# Designing an antibody Fv against ribonuclease P protein component 2

The target is ribonuclease P protein component 2, a subunit of the enzyme that trims the 5′ end of precursor tRNA.

Target sequence: MMDKIKTLPSSYREKKRYIIFKIISDEPVSFEELVKAVWRSSINLLGILGVAKTNLRVFPELYDAKKKIFVVRCLPKDVELIRLSVALITEINKKSVCIYSLGVAGTLKSVKTKYYL

Starting heavy and light chains: VH: EVQLQESGPSLVKPSQTLSLTCSVTGDVIILNFWSWIRKFPGNKLEYMGYISIGGTTFYHPSLKSRISITRDTSKNQYYLQLNSVTTEDTATYYCASSDDGVWGAGTTVTVSS VL: DIVLTQSPATLSVTPGDSVSLSCRASQSVYDYLHWYQQKSHESPRLLIKYASTLESGIPSRFSGSGSGTDFTLSINSVETEDFGMYFCQQRLGPLRTFGGGTKLEIK

The two are predicted to dock like this:
């Protein structure tokens, strides 16, 4: 059985963490390019099964290419591994980038309030 | 609990501007991502566009010359304006919170003379 | 544009049957694929988000699977309230697109 599927409301299931990242780049990075890079780096670090157990998700709604901010979800135990996998990304589709974490939150509401307003 | 309610005219003449309002309760409009979606006769759904948390808009390329999505944070409302309508714009229009998948009840707009 | 092709267009079943609905994307959308149900005279209801995550309040007889280009919505033991339209939607980027829908109807 896959560990990622639950029928209960999220407040009664496992807690999640939301890592907010900043992209520094001279050229625009599309969400598709970003998602590919995040997944590729995470798989390189953790393997396919390892990444699946982190509950990794990148949110298209929270990607702001003008503000250069995006959000990654994972389980609390994996925050530092996901931070590392993203920090290892130095190039996306031949565009030089530098990506670093701005913070971590326990809810998407906190993310929106603290980093997007 | 987040609730959305569309309001506006049900009949618009060709070449006029369609204007719809979405009133949002149970959430602060600036804290979310708000969209307009329409369903044509024959059950075809079209994503028209959105206004993001930061106020940045995205519009479907086929509508880009005619569409405007704006918001008023003091009234907790956001708006659709679609210029130069034709009979092909006849549809049921929905506002939606794209984060949560919450949709309004929809409002049917007929474009005819 | 990312095109979503749903099949079959219509699926006629008896309550109690188990069914699977298909959605195929013209390019990989990873797991950024949602499923919606729309009954007559109602707004769409989110069933499955991110290919396989069941939305809160949706019965466990619904499930989703797949990634990349091929996705399936499964209904185990269809109930009478399940008849209606089912749409897939990709959300990989700002231009979101819907499939043409599958009508689930009583046989």
């Amino acid at each position: 059985m896959m560990d990622k599927i639950k029928t209960l409301p999220s407040s009664y299931r496992e807690k999640k963490r939301y890592i907010i990242f900043k992209i520094i780049s001279d050229e625009p990075v599309s969400f598709e390019e970003l998602v590919k890079a995040v997944w590729r780096s995470s798989i390189n670090l953790l393997g396919i099964l390892g990444v699946a157990k982190t509950n990794l998700r990148v949110f298209p709604e929270l990607y702001d290419a003008k503000k250069k901010i995006f959000v990654v979800r994972c389980l609390p135990k994996d925050v530092e591994l996901i931070r590392l996998s993203v920090a290892l990304i130095t190039e996306i589709n031949k565009k030089s980038v530098c990506i670093y974490s701005l913070g971590v939150a326990g809810t998407l509401k906190s993310v929106k309030t603290k980093y997007y307003l | 609990e987040v609730q959305l309610q569309e309001s506006g005219p049900s009949l618009v003449k060709p070449s006029q501007t369609l204007s719809l309002t979405c009133s949002v309760t149970g959430d602060v409009i600036i804290l979310n991502f708000w969209s307009w979606i329409r369903k044509f006769p024959g059950n075809k759904l079209e994503y028209m566009g959105y206004i993001s948390i930061g106020g940045t808009t995205f519009y479907h390329p086929s509508l880009k010359s005619r569409i405007s999505i704006t918001r008023d944070t003091s009234k907790n409302q956001y708006y659709l304006q679609l210029n130069s309508v034709t009979t092909e714009d006849t549809a049921t229009y929905y506002c939606a919170s794209s984060d949560d998948g919450v949709w309004g009840a929809g409002t049917t707009v007929t474009v005819s003379s | 544009d990312i095109v979503l092709t749903q099949s079959p267009a219509t699926l006629s079943v008896t309550p109690g049957d188990s069914v699977s609905l298909s959605c195929r994307a013209s390019q990989s959308v990873y797991d950024y694929l949602h499923w919606y149900q729309q009954k007559s005279h109602e707004s769409p209801r989110l069933l499955i988000k991110y290919a396989s995550t069941l939305e809160s309040g949706i019965p466990s007889r619904f499930s989703g699977s797949g990634s990349g280009t091929d996705f399936t919505l499964s209904i185990n033991s269809v109930e009478t309230e399940d008849f209606g339209m089912y749409f897939c939607q990709q959300r990989l980027g700002p231009l979101r697109t819907f499939g043409g829908g599958t009508k689930l109807e009583i046989k």

The site spans target helical residues such as F31, V35, E61 and K112, a strand carrying R57 to F59, and Y116 and L117 at the chain's end. Numbering is sequential along each chain, rather than following an antibody scheme. All structures and binding effects here are model predictions, not experimental findings.

## Candidate 1

Problem: Heavy L to P at position 31 and light L to P at position 92 would impair recognition. True? Heavy L31 rests against target L117, and light L92 against target F31 and E32.

Solution: True, predicted recognition is greatly impaired, and the starting design remains the running best. No reliable pose emerges. Proline restricts the backbone and offers less hydrophobic surface, so either loop may suffer.

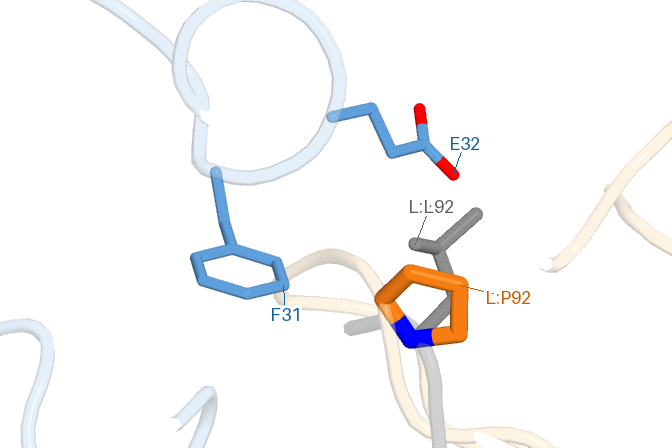
Light L to P at position 92 beside target F31 and E32, with the old side chain gray, the new one orange and target residues blue. These views use one predicted model apiece and draw its polar contacts as dashes; the description keeps to bonds found in a majority of the models.

## Candidate 2

Problem: Do heavy L to F at position 31 and light L to E at position 54 make a gain-of-binding variant? Heavy L31 contacts target L117, while light L54 grazes target K6.

Solution: No, the predicted effect is neutral, and neither change is kept. The binder shifts: heavy F31 meets target I48, light E54 finds no lasting partner, and heavy I30 and I53 leave target L117 and Y116. New packing may simply offset lost packing.

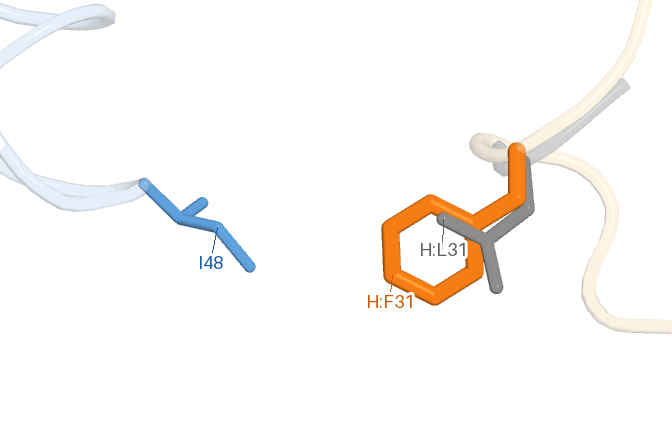
Heavy L to F at position 31 near target I48, with the old binder overlaid on the new pose.

## Candidate 3

Problem: With light T to V at position 53 and light S to Y at position 56, would the binder hold on more firmly? Neither original residue consistently touches the target.

Solution: No, it is modelled to hold about as firmly, so the running best stands. Light V53 only brushes target R57 and light Y56 stays unengaged, probably leaving the extra hydrophobic surface unused.

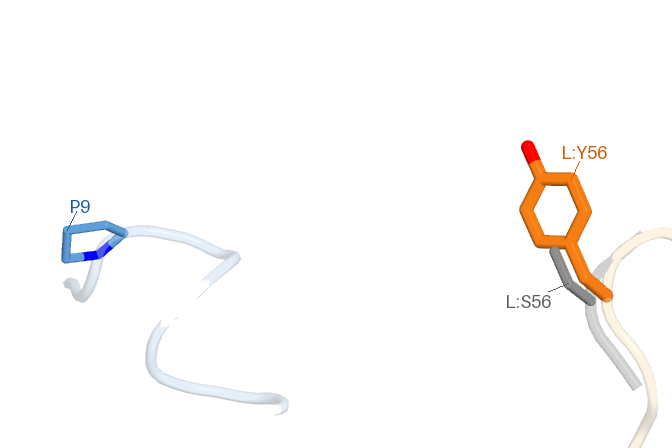
Light S to Y at position 56, shown with target P9.

## Candidate 4

Problem: Would ordering heavy F to V at position 33 with light L to W at position 92 give me a better binder? Heavy F33 lies against target E61, and light L92 against target F31 and E32.

Solution: No, a worse one is predicted, and both changes are dropped. The placement is uncertain. Valine may reach too little, or tryptophan may crowd the target helix.

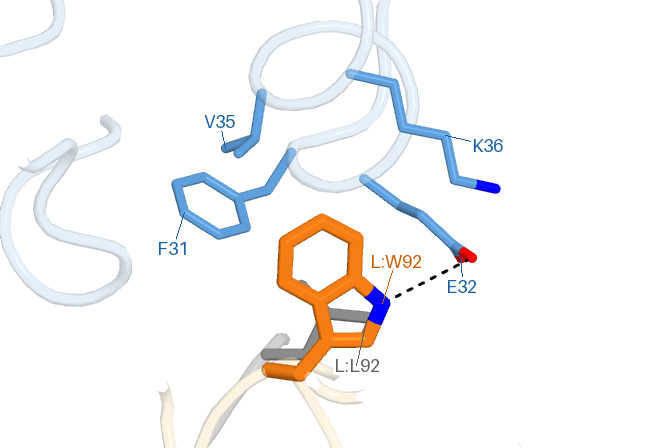
Light L to W at position 92 beside target F31, E32, V35 and K36.

## Candidate 5

Problem: Heavy T to V at position 56 and light L to M at position 92 would impair recognition. True? Heavy T56 skims target K66; light L92 contacts target F31 and E32.

Solution: True, computed recognition falls sharply, so the running best stays. There is no dependable pose to explain why. Leucine's branched shape may matter at light position 92, but the heavy change could also be responsible.

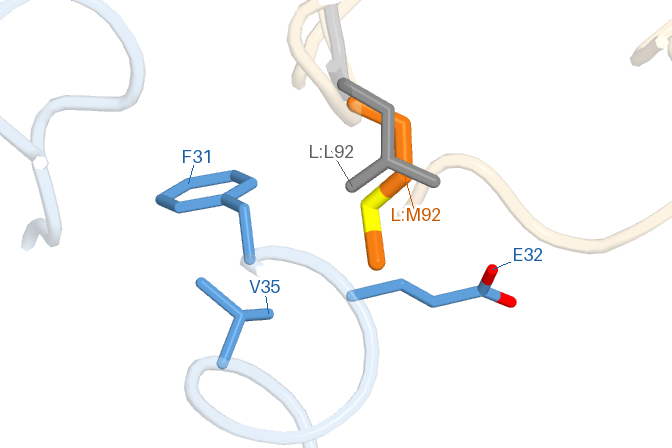
Light L to M at position 92 beside target F31, E32 and V35.

## Candidate 6

Problem: Do light Y to F at position 50 and light S to D at position 52 yield a gain of binding? Light Y50 lies against target R57; light S52 has no regular partner.

Solution: No, predicted binding is about level, and neither is adopted. The pose moves, but light F50 still meets target R57 and light D52 stays free. The ring probably matters more than tyrosine's hydroxyl.

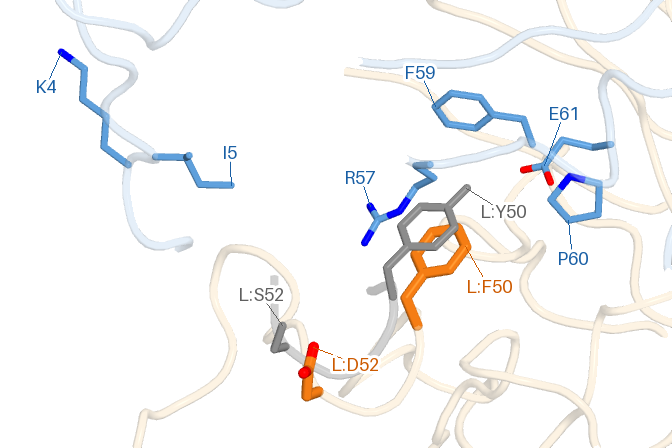
Light Y to F at position 50 and S to D at position 52, with target K4, I5, R57 and F59 to E61.

## Candidate 7

Problem: With light S to T at position 52 and light T to E at position 53, would the binder grip more firmly? Neither original residue makes a persistent contact.

Solution: Yes, a firmer grip is predicted, and this becomes the running best. Light E53 forms a salt bridge with target R57, while light T52 remains unengaged. Charge pairing is the likely benefit, though the changes are not separated.

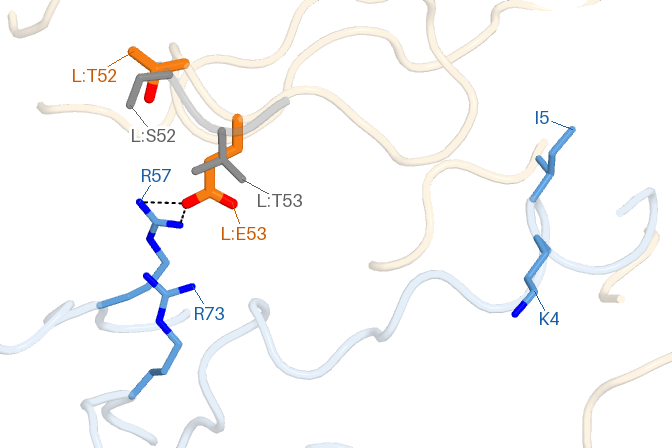
Light T to E at position 53 and S to T at position 52, with target K4, I5, R57 and R73.

## Candidate 8

Problem: Would ordering heavy S to T at position 52 with light E to T at position 53 give me a better binder? Heavy S52 has no stable contact; light E53 pairs with target R57.

Solution: No, a much worse one is expected, and both are discarded. No trustworthy pose is found. Removing the acid plausibly costs its salt bridge, although the heavy change may contribute.

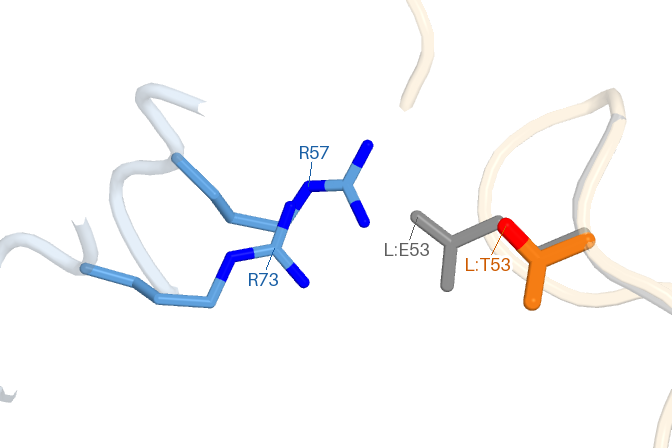
Light E to T at position 53 near target R57 and R73, with the variant overlaid on the earlier pose.

## Candidate 9

Problem: Heavy N to E at position 32 and light Y to Q at position 50 would impair recognition. True? Heavy N32 grazes target K112; light Y50 rests on target R57.

Solution: True, modelled recognition is impaired, and the running best holds. Heavy E32 gains a salt bridge with target K112, and light Q50 still touches target R57. However, heavy I53 leaves target L117 and heavy D99 approaches the similarly charged target E61. These shifts, or losing the ring, may outweigh the bridge.

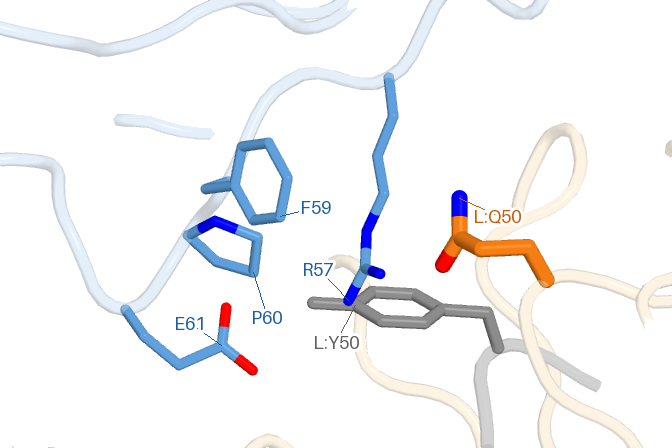
Light Y to Q at position 50 with target R57, F59, P60 and E61.

## Candidate 10

Problem: Do light Y to L at position 50 and light R to Y at position 91 make a gain-of-binding variant? Light Y50 contacts target R57; light R91 forms a salt bridge with target E61.

Solution: No, predicted binding drops steeply, and neither is kept. Light L50 stays on target R57, while light Y91 trades the bridge for packing against target P60. Heavy D99 again nears target E61, and heavy I53 leaves target L117. Losing a positive charge among acids is probably costly, and the missing ring may add to it.

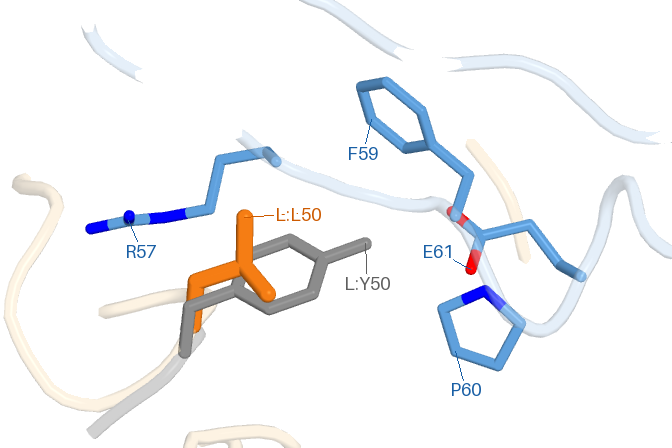
Light Y to L at position 50 with target R57, F59, P60 and E61.

## Candidate 11

Problem: With heavy N to E at position 32 and heavy D to E at position 99, would the binder hold on more firmly? Heavy N32 just reaches target K112, and heavy D99 just reaches target E61.

Solution: Yes, it is computed to hold more firmly, and both changes enter the running best. Heavy E32 bridges to target K112, apparently outweighing any repulsion between heavy E99 and nearby target E61. The same bridge appears in candidate 9, which casts suspicion on that candidate's light Q50.

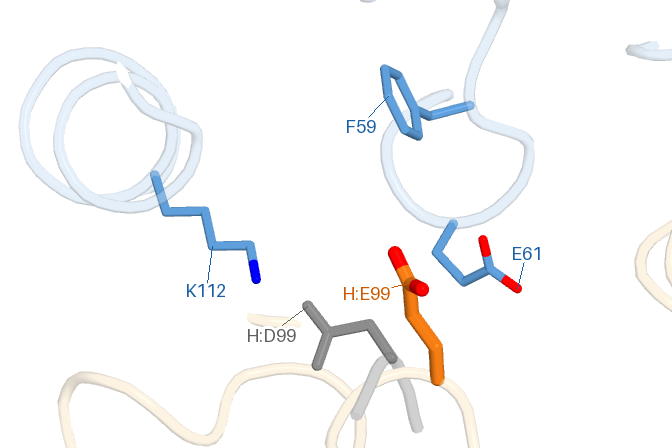
Heavy D to E at position 99 with target F59, E61 and K112.

## Candidate 12

Problem: Would ordering heavy F to Q at position 33 give me a better binder? Heavy F33 packs against target E61 and L62.

Solution: Yes, a better one is predicted, and this lone change is carried forward. Heavy Q33 keeps the contact with target E61 but gives up L62. A polar amide likely suits the neighboring carboxylate better than a hydrophobic ring does.

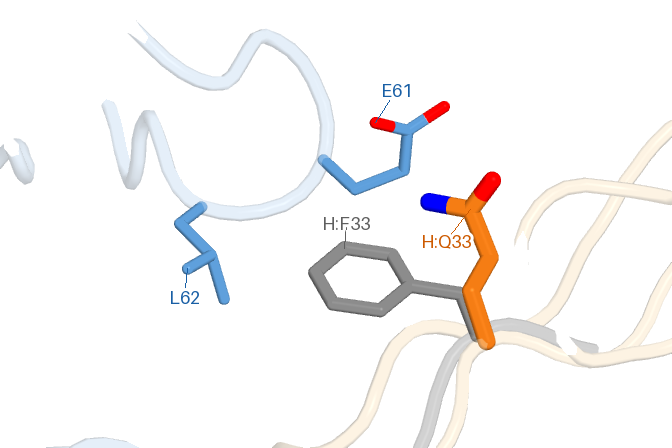
Heavy F to Q at position 33 beside target E61 and L62.

## Candidate 13

Problem: Light D to E at position 31 and light Y to Q at position 32 would impair recognition. True? Light D31 brushes target R57. Light Y32 contacts target F31, V35, V58 and P60 and hydrogen bonds to the V58 backbone.

Solution: Not true; predicted recognition improves, giving a new running best. Light E31 packs against target W39 and R57 and hydrogen bonds to W39 and the V58 backbone. Light Q32 retains the backbone bond and the contact with target F31. Light Y50 gains target F59 and light T52 hydrogen bonds to target R57, though heavy D100 nears target E61. The smaller glutamine may make room for the longer acid.

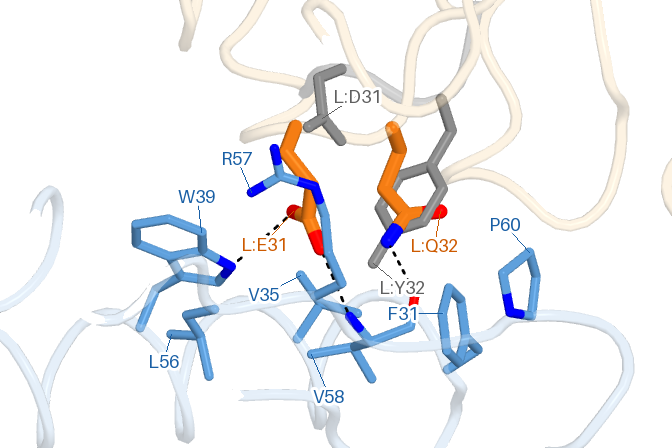
Light Y to Q at position 32 and D to E at position 31, with target F31, V35, W39, L56 to V58 and P60.

## Candidate 14

Problem: Do heavy L to R at position 31 and light R to Y at position 96 yield a gain of binding? Heavy L31 rests on target Y116 and L117; light R96 forms a salt bridge with target E61.

Solution: No, a large loss is predicted, so the running best stays. The binder shifts, leaving heavy R31 on target L117 alone and light Y96 on target P60, while light T52 loses target R57. The broken salt bridge and reduced hydrophobic packing may both contribute.

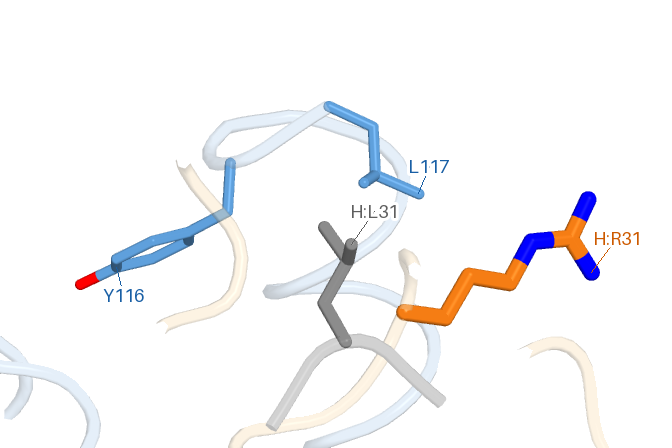
Heavy L to R at position 31 beside target Y116 and L117.

## Candidate 15

Problem: With light Y to S at position 30 and light R to I at position 96, would the binder grip more firmly? Light Y30 lies across target V35, K36 and W39; light R96 pairs with target E61.

Solution: No, the modelled grip is far weaker, and both are dropped. The binder docks differently, with light S30 hydrogen bonding to target E27 and light I96 unengaged. The ring and the charge probably help anchor the previous pose.

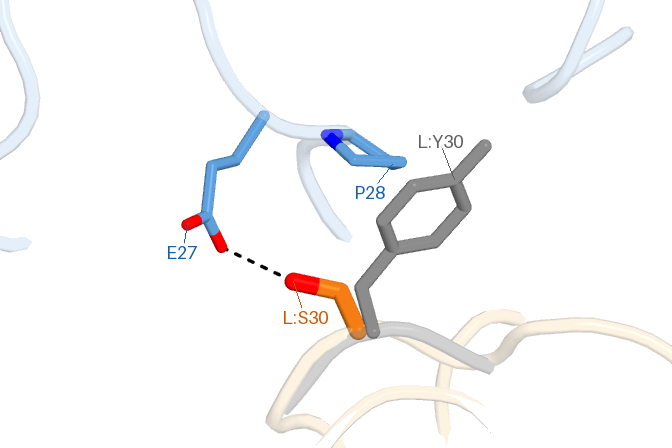
Light Y to S at position 30 near target E27 and P28, with the old binder overlaid on the new pose.

## Candidate 16

Problem: Would ordering heavy Q to K at position 33 with light Q to N at position 27 give me a better binder? Heavy Q33 contacts target E61; light Q27 hydrogen bonds to target E32.

Solution: No, a much worse one is predicted, and neither is adopted. Heavy K33 gains a salt bridge with target E61 and a hydrogen bond to the P60 backbone, while the shorter light N27 loses its partner. These contacts do not readily explain so large a drop.

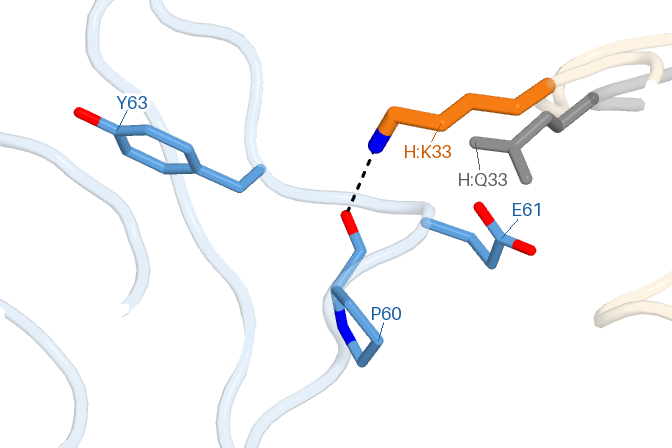
Heavy Q to K at position 33 with target P60, E61 and Y63.

## Candidate 17

Problem: Light Y to F at position 30 and light L to F at position 92 would impair recognition. True? Light Y30 covers target V35, K36 and W39; light L92 touches target E32 and V35.

Solution: True, predicted recognition is severely impaired, and the running best stands. No convincing pose emerges. Every replacement of light L92 shares that uncertainty, suggesting a snug fit for leucine, though each comes with another change.

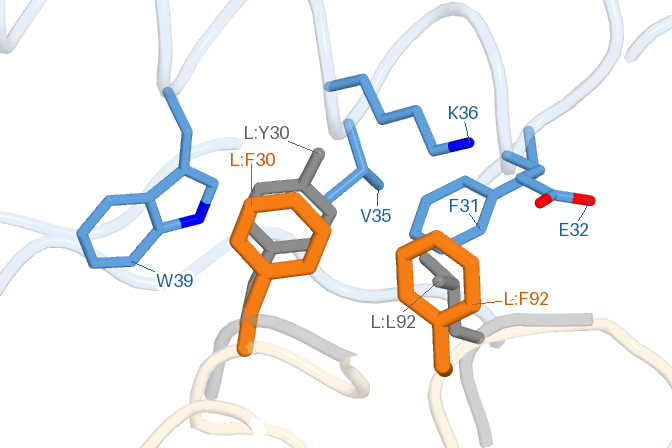
Light L to F at position 92 and Y to F at position 30, with target F31, E32, V35, K36 and W39.

## The final design

Candidate 13 is the best overall, with a confidently modelled interface and far better predicted binding than the start. It carries new residues at heavy E32, Q33 and E99 and light E31, Q32, T52 and E53.

Final sequences: VH: EVQLQESGPSLVKPSQTLSLTCSVTGDVIILEQWSWIRKFPGNKLEYMGYISIGGTTFYHPSLKSRISITRDTSKNQYYLQLNSVTTEDTATYYCASSEDGVWGAGTTVTVSS VL: DIVLTQSPATLSVTPGDSVSLSCRASQSVYEQLHWYQQKSHESPRLLIKYATELESGIPSRFSGSGSGTDFTLSINSVETEDFGMYFCQQRLGPLRTFGGGTKLEIK

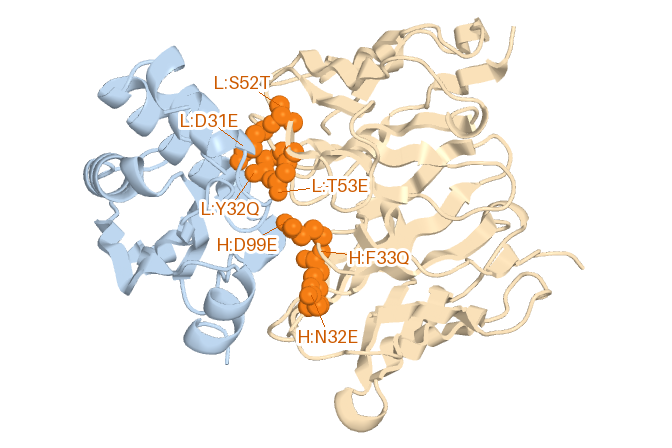
The final complex, with the target pale blue, the binder pale orange and side chains that differ from the start as orange spheres.

## What this target wants

The predictions favor matching the target's charges: arginines at light 91 and 96 for target E61, glutamate at heavy 32 for target K112, and glutamate at light 53, which pairs first with target R57 and finally with R73. They also favor polar side chains with reach: glutamine at heavy 33 beside target E61, glutamine at light 27 for target E32, and light E31 and Q32 for the target V58 backbone.

Packing comes from light Y30 and L92 on the target helix around V35, an aromatic ring at light 50 over target R57 and F59, and heavy L31 on target Y116 and L117.

The predictions argue against removing either arginine, replacing light L92, or giving up the rings at light 30 and 50. Most of this evidence comes from paired changes, so individual contributions remain inferences.